Shaping a helical minibinder against LADA_0G13168g1_1

The target was LADA_0G13168g1_1, a protein from the yeast family Saccharomycetaceae, or possibly one domain of it.

Target sequence: MSKKRGQKSYSDVLNFLNPKIPAEIEDDILSAFANYSLESDMTSANLPAFYSDLQLPEDVTKMIKAQDVCIEGTDIISFDKLLKTVFHLLVFMNNGENIDAQWSMLVHACGRDSQFPQVALRNHVLSIKDLQKITNSINMDSGKLVEMMSYSTNGTRVYITWLDFAFLLGKLGHLMF

The site combined helices and loops. Its helical parts included R112, I128 to Q132, and S142 to S150, while the loops supplied F116 to V119, V125, S127, D141, and G155 to Y159. The binder had 75 residues and faced this surface with two helices, so every residue numbered above 100 here belongs to the target.

Starting binder: MSLKEYLKLLENALKKLQKEFVEEAIEYYEKLKKNPSPELKKEFIEFINEYADESDELLNAITEVKLEIEKEEKK

Folding the sequences together gives this model.
Amino acid sequence: MSKKRGQKSYSDVLNFLNPKIPAEIEDDILSAFANYSLESDMTSANLPAFYSDLQLPEDVTKMIKAQDVCIEGTDIISFDKLLKTVFHLLVFMNNGENIDAQWSMLVHACGRDSQFPQVALRNHVLSIKDLQKITNSINMDSGKLVEMMSYSTNGTRVYITWLDFAFLLGKLGHLMF
Amino acid sequence: MSLKEYLKLLENALKKLQKEFVEEAIEYYEKLKKNPSPELKKEFIEFINEYADESDELLNAITEVKLEIEKEEKK
Repeated sequence: MSKKRGQKSYSDVLNFLNPKIPAEIEDDILSAFANYSLESDMTSANLPAFYSDLQLPEDVTKMIKAQDVCIEGTDIISFDKLLKTVFHLLVFMNNGENIDAQWSMLVHACGRDSQFPQVALRNHVLSIKDLQKITNSINMDSGKLVEMMSYSTNGTRVYITWLDFAFLLGKLGHLMF
Repeated sequence: MSLKEYLKLLENALKKLQKEFVEEAIEYYEKLKKNPSPELKKEFIEFINEYADESDELLNAITEVKLEIEKEEKK
């Protein structure tokens, strides 16, 4: 990554939640979106092909709930929600080695890799019980663990995914973009 | 029952557990924000523990069934 592009990524670090998306990236995403909105609105059924057109890895895009990119109460895609989601995925792919390394340490510390050795790293999930193993080993209050889980999953799950963890790192300012 | 049907049944059970957990967790979270007492914190941890074992068992079962489906689709 060039010094100029790295400088732009650093300037946007504080705006992870409300990112300023570079125009060339927005144009690329808009062009891909246009292919699915020629005759009618793009729907959630088009998402797998759309993500594939942008060369986004399926092991990550399968973790995205379609409803998170749709107009509320419909299966019609909201471009604004889709744009933000895709930009976050690009940030995660750019930080993939760092996220994978930290995720691997958690998965290993919980024993999930030993319990399910056939599961690919990014496909592991960590339950409340798994995370309690980590907090007990470092004498951390379990109540604070649940607060962190609720923050990372927006209170929607009793487990965390790789994608939840990637978002948490971004919310904490640990990702470069 | 097929493996895919069994997987859907397990995933629906997990969804139900998550809905129950989330609804009560929000109530505890709001109470703790107003009055962060040690007694209420203990109640919250006990509530969490009630769901931790069942959620872990469902997640393990889901993982095992997904692996079994993958093995059969590779044959």

All structures and outcomes came from computer prediction, and none was measured in an assay. Each candidate was made from, and compared with, the best design so far, called the template.

The first candidate carried S55Y, on helix 2, and was predicted to bind much more weakly. The serine had only grazed V158, and with tyrosine the model could not place the binder reliably. The ring may have been too large for the space.

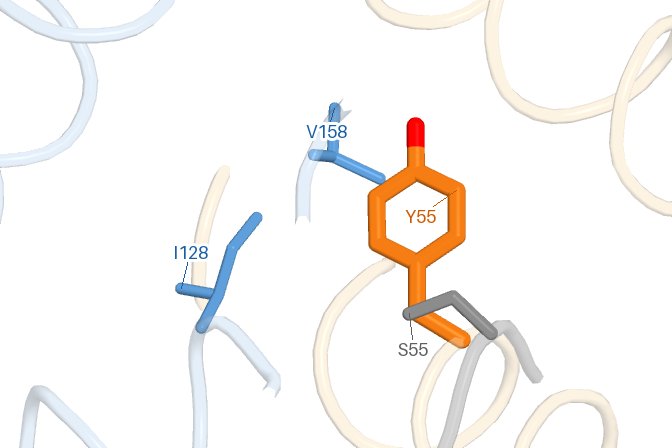
S55Y near target I128 and V158, with the old side chain in gray, the new one in orange and target residues in blue. Here and below, any dashes link polar atoms that lie close in one sampled model; the text counts only contacts that most of the models share.

With D56L, also on helix 2, the modelled interface deteriorated sharply. The aspartate had formed a salt bridge with R112 and a hydrogen bond to S127, and had rested against K129, though close to the like-charged D130. No dependable complex emerged with leucine, which can make neither polar bond. Those bonds probably outweighed any repulsion from D130.

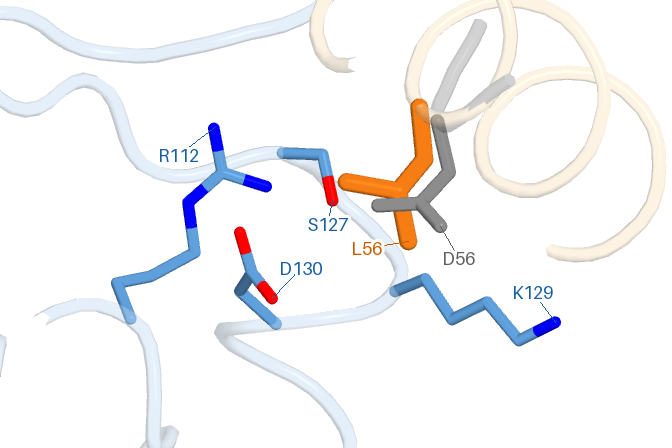
D56L, laid onto the template's pose, with target R112, S127, K129 and D130.

Combining N49Q, A52E and L59Q on helix 2 made binding far less likely, by the model. In the template, N49 hydrogen-bonded to Q132, A52 sat against I128, and L59 lay on S127 and Y159. The candidate's position was uncertain. Making two hydrophobic contacts polar was a plausible cause, but no single mutation could be blamed.

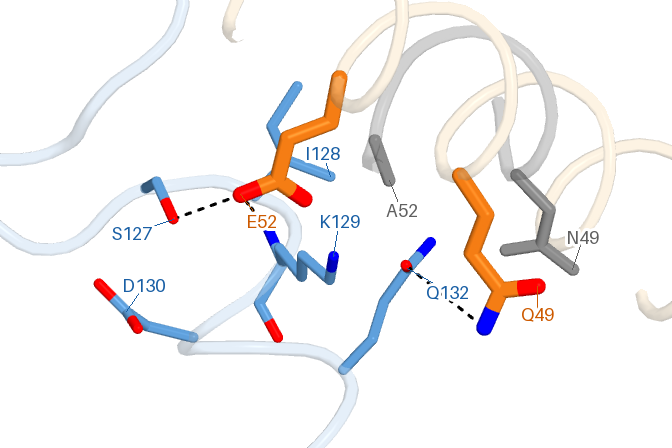
A52E and N49Q with target S127, I128, K129, D130 and Q132.

Q18L, on helix 1, greatly reduced predicted binding. The glutamine had lain along the loop residues R157, V158 and Y159, and the leucine version found no convincing arrangement on the target. A polar tip may suit this loop better than a branched hydrocarbon.

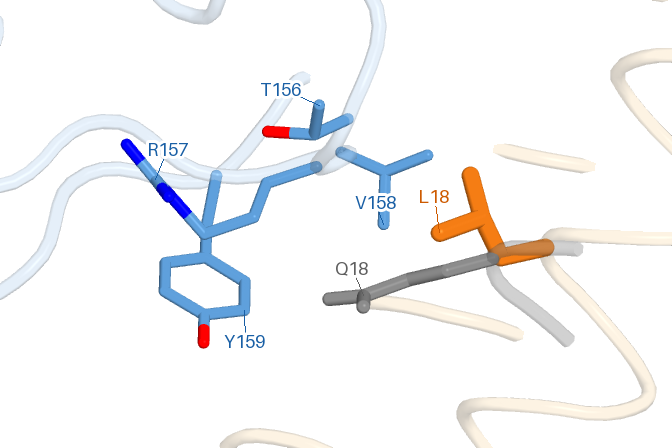
Q18L beside target T156, R157, V158 and Y159.

The candidate with A13I, on helix 1, was predicted to bind more tightly. Neither alanine nor isoleucine touched the target consistently. Elsewhere, binder F21 took over from F44 in contacting V146, and Y29 gained a hydrogen bond to the backbone of G143. The effect seemed indirect, perhaps a shift in how the helices sat together. This candidate became the template.

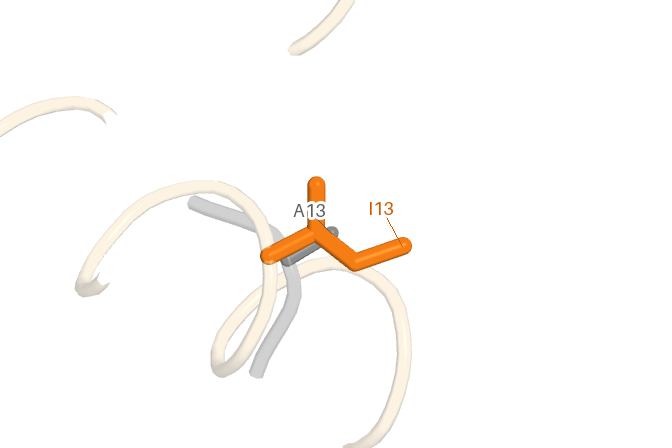
A13I, with no target residue close enough to be drawn.

Next came Q18E, and predicted binding was reduced. Glutamate lay against R157, V158 and Y159 just as glutamine had, so the contacts did not explain the loss. Its charge found no salt bridge with the neighboring R157.

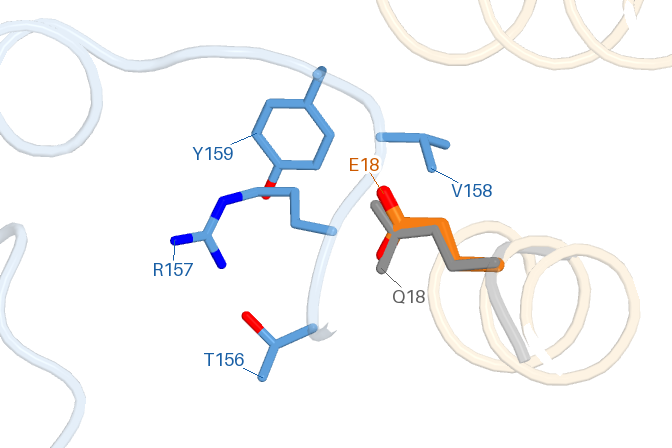
Q18E beside target T156, R157, V158 and Y159.

For L59V, the modelled interface deteriorated a great deal. Valine kept the contact with S127 and touched V125, but no longer reached Y159. Binder F21 also left V146, Y29 lost its bond to G143, and a salt bridge from K41 to D141 disappeared, while V22 met T156 and F44 returned to V146. The shorter side chain apparently let the whole binder settle differently.

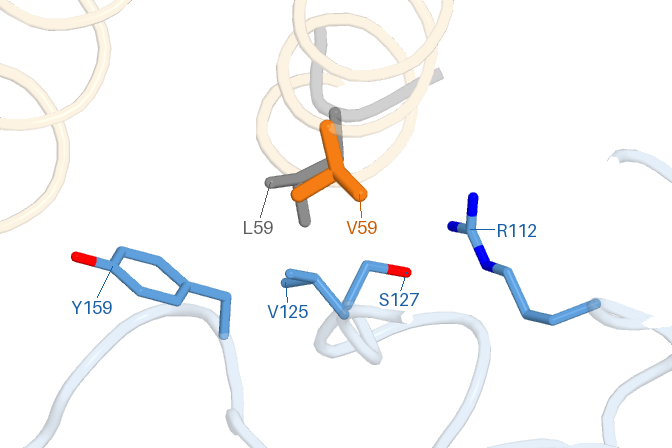
L59V with target R112, V125, S127 and Y159.

Q18E, S55I and T63I together improved predicted binding. Position 18 now touched only V158. I55 reached V158 too, where serine had made no lasting contact, I63 stayed on F116 as threonine had, and binder L59 added V125. Since Q18E alone had been unfavorable, the gain probably came from one or both isoleucines, which suit such nonpolar partners, though neither was tested separately. All three mutations passed into the new template.

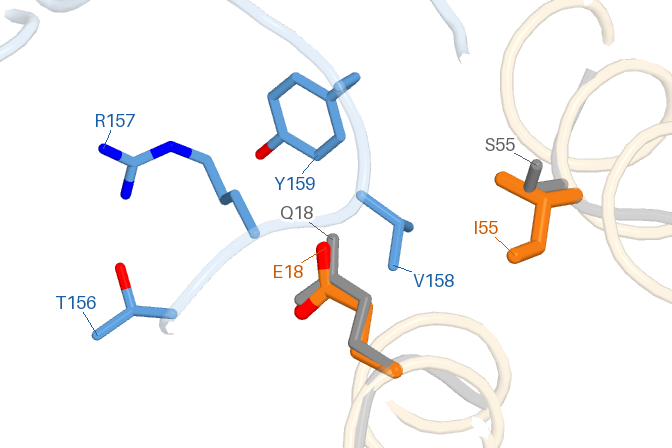
Q18E and S55I with target T156, R157, V158 and Y159.

With A52E alone, the binder was predicted to bind far more weakly. Alanine's contact with I128 gave way to a hydrogen bond from glutamate to Q132, and binder N49 lost its own bond to that residue. The K41 salt bridge went as well, and F44 replaced F21 on V146. A long, charged side chain seemed a poor fit where a methyl group had sat against a hydrophobic one.

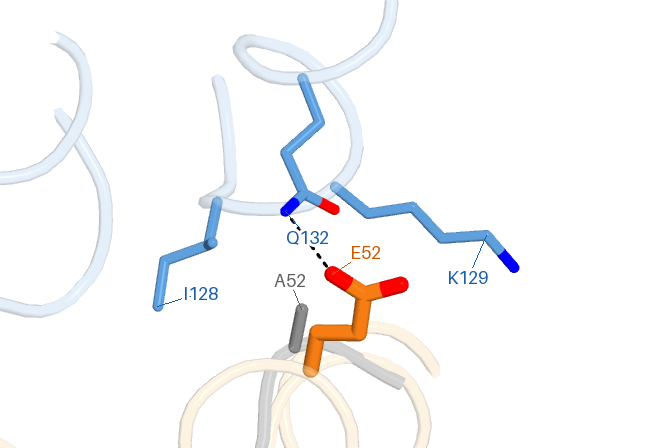
A52E with target I128, K129 and Q132.

A candidate bearing E18F, A52I and N60Q was much less likely to bind, by the model. Previously E18 had touched V158, A52 had touched I128, and N60 had hydrogen-bonded to R112 while leaning on F116. The prediction now gave no trustworthy placement. All three side chains had grown, so crowding was possible, but their effects could not be separated.

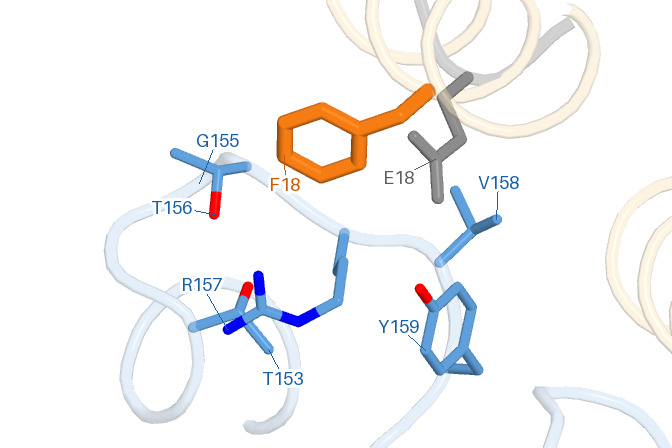
E18F, laid onto the template's pose, with target T153 and G155 to Y159.

L59Y cut predicted binding severely. Leucine had fitted among V125, S127 and Y159, whereas tyrosine left the binding geometry unresolved. Taken with the valine result, this suggested a space that needed leucine's reach but could not take a large ring.

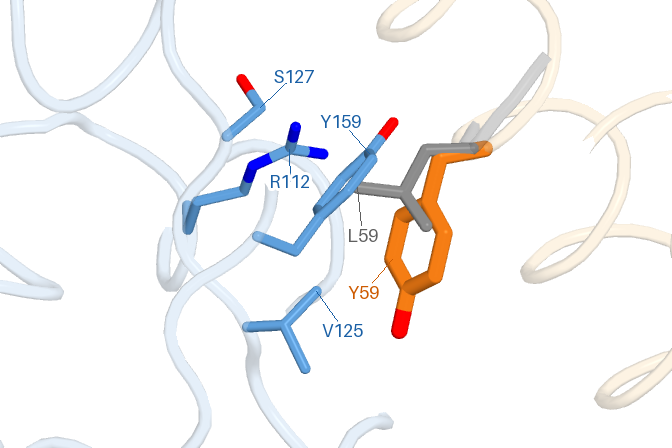
L59Y with target R112, V125, S127 and Y159.

When V22W was introduced on helix 1, the modelled interface improved. Valine had merely brushed G155. Tryptophan spread across V146, S150, G155, R157 and V158, and hydrogen-bonded to the backbone of R157. Its broad ring appeared to fill unused room between a target helix and loop, with the ring's NH offering a bond that valine's side chain could not. The mutation was carried forward in the template.

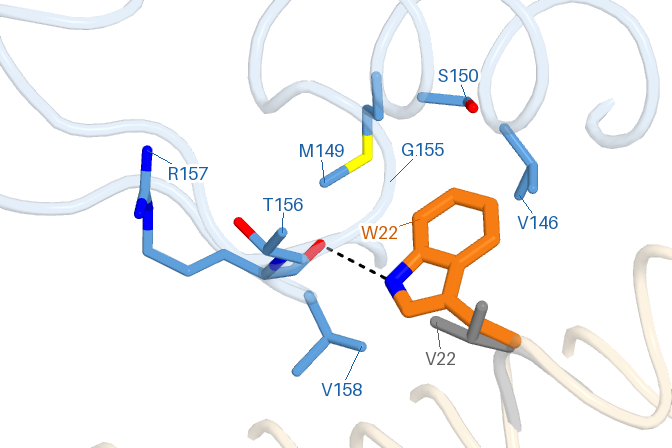
V22W with target V146, M149, S150 and G155 to V158.

The E18I candidate was predicted to bind more weakly. Glutamate in this template lay against R157 and V158, and isoleucine kept only V158. Binder L14 also lost Y159, and L67 lost Q118. As with leucine earlier, a branched hydrophobic residue seemed less suited to this loop than a flexible polar one.

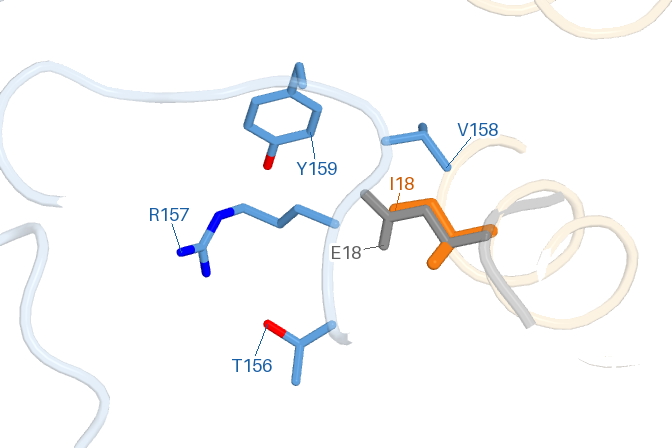
E18I beside target T156, R157, V158 and Y159.

Y29K, on helix 1, left predicted binding essentially unchanged. The tyrosine had hydrogen-bonded to the backbone of G143 and E147 and rested on V146 and E147, while lysine only skimmed E147. The contacts did not explain why so little changed, although lysine's charge near that glutamate might have compensated. The template kept its tyrosine.

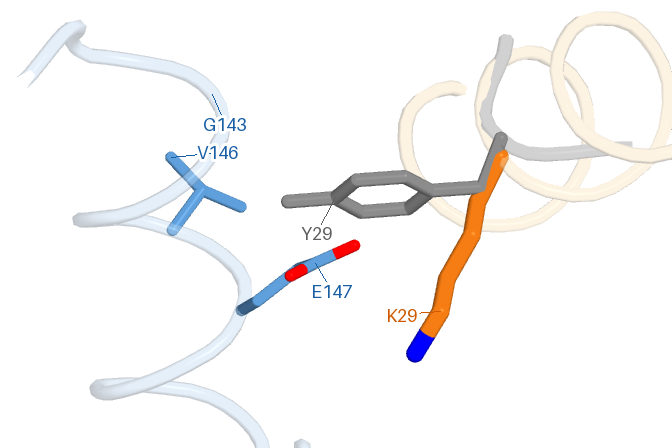
Y29K with target G143, V146 and E147.

With Y29S, I48M and D56N, the modelled interface deteriorated. Serine gave up the tyrosine's contacts, while methionine kept isoleucine's contacts with S142 and V146 and added I128. Asparagine still bonded to S127, but the salt bridge to R112 became a hydrogen bond. Elsewhere, W22 lost its side-on contact with R157, the K41 salt bridge broke, and F44 moved from G143 to V146. Removing the charge at 56 may have mattered, but this candidate did not isolate it.

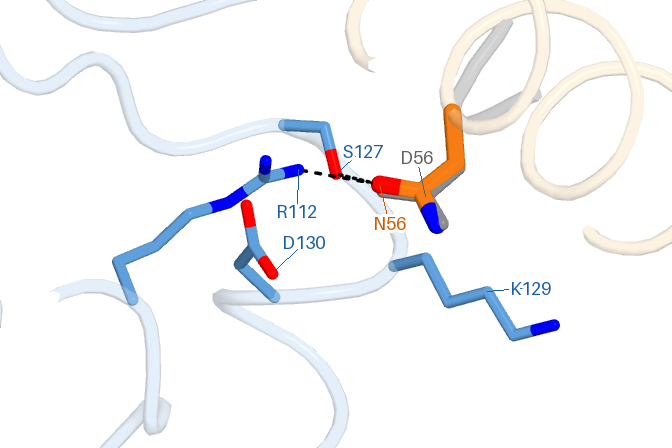
D56N with target R112, S127, K129 and D130.

A25S, Y29K and N49D together gave about the same predicted binding. S25 just reached V146, where alanine had no consistent contact, K29 held no stable contact in place of the tyrosine's, and D49 preserved asparagine's hydrogen bond to Q132. Position 29 again looked tolerant, and the template stayed as it was.

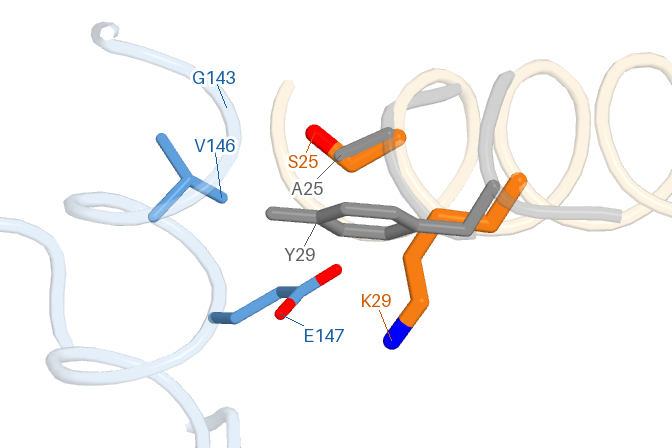
Y29K and A25S with target G143, V146 and E147.

The best design overall was therefore the template carrying A13I, Q18E, V22W, S55I and T63I. It had a confidently modelled interface and was predicted to bind much more tightly than the starting binder.

Final binder: MSLKEYLKLLENILKKLEKEFWEEAIEYYEKLKKNPSPELKKEFIEFINEYADEIDELLNAIIEVKLEIEKEEKK

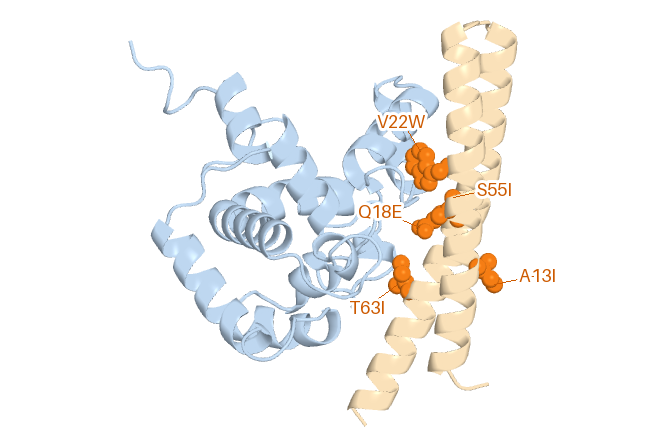
The whole final complex, with the target in pale blue, the binder in pale orange and the side chains that differ from the start as orange spheres.

For this target, the predictions favored well-fitted hydrophobic side chains alongside a preserved polar patch. On helix 1, that meant tryptophan at 22, between V146 and the G155 to V158 loop, next to F21 on I128, V146 and V158. Position 18 did better polar than hydrophobic, although glutamate alone was no gain over glutamine. Isoleucine at 13 helped from outside the interface, and position 29 accepted lysine as well as tyrosine.

On helix 2, the predictions favored a small alanine at 52 against I128, leucine at 59 among V125, S127 and Y159, and aspartate at 56 bonding to R112 and S127. Isoleucines at 55 and 63, facing V158 and F116, were supported only as part of a combination. The best design also kept the salt bridges from K41 to D141 and from D53 to K129, and the hydrogen bonds from N49 to Q132 and from N60 to R112. The changes to avoid, by the model, were tyrosine at 55 or 59, a shorter side chain at 59, glutamate at 52, and hydrophobic replacements at 18 or 56.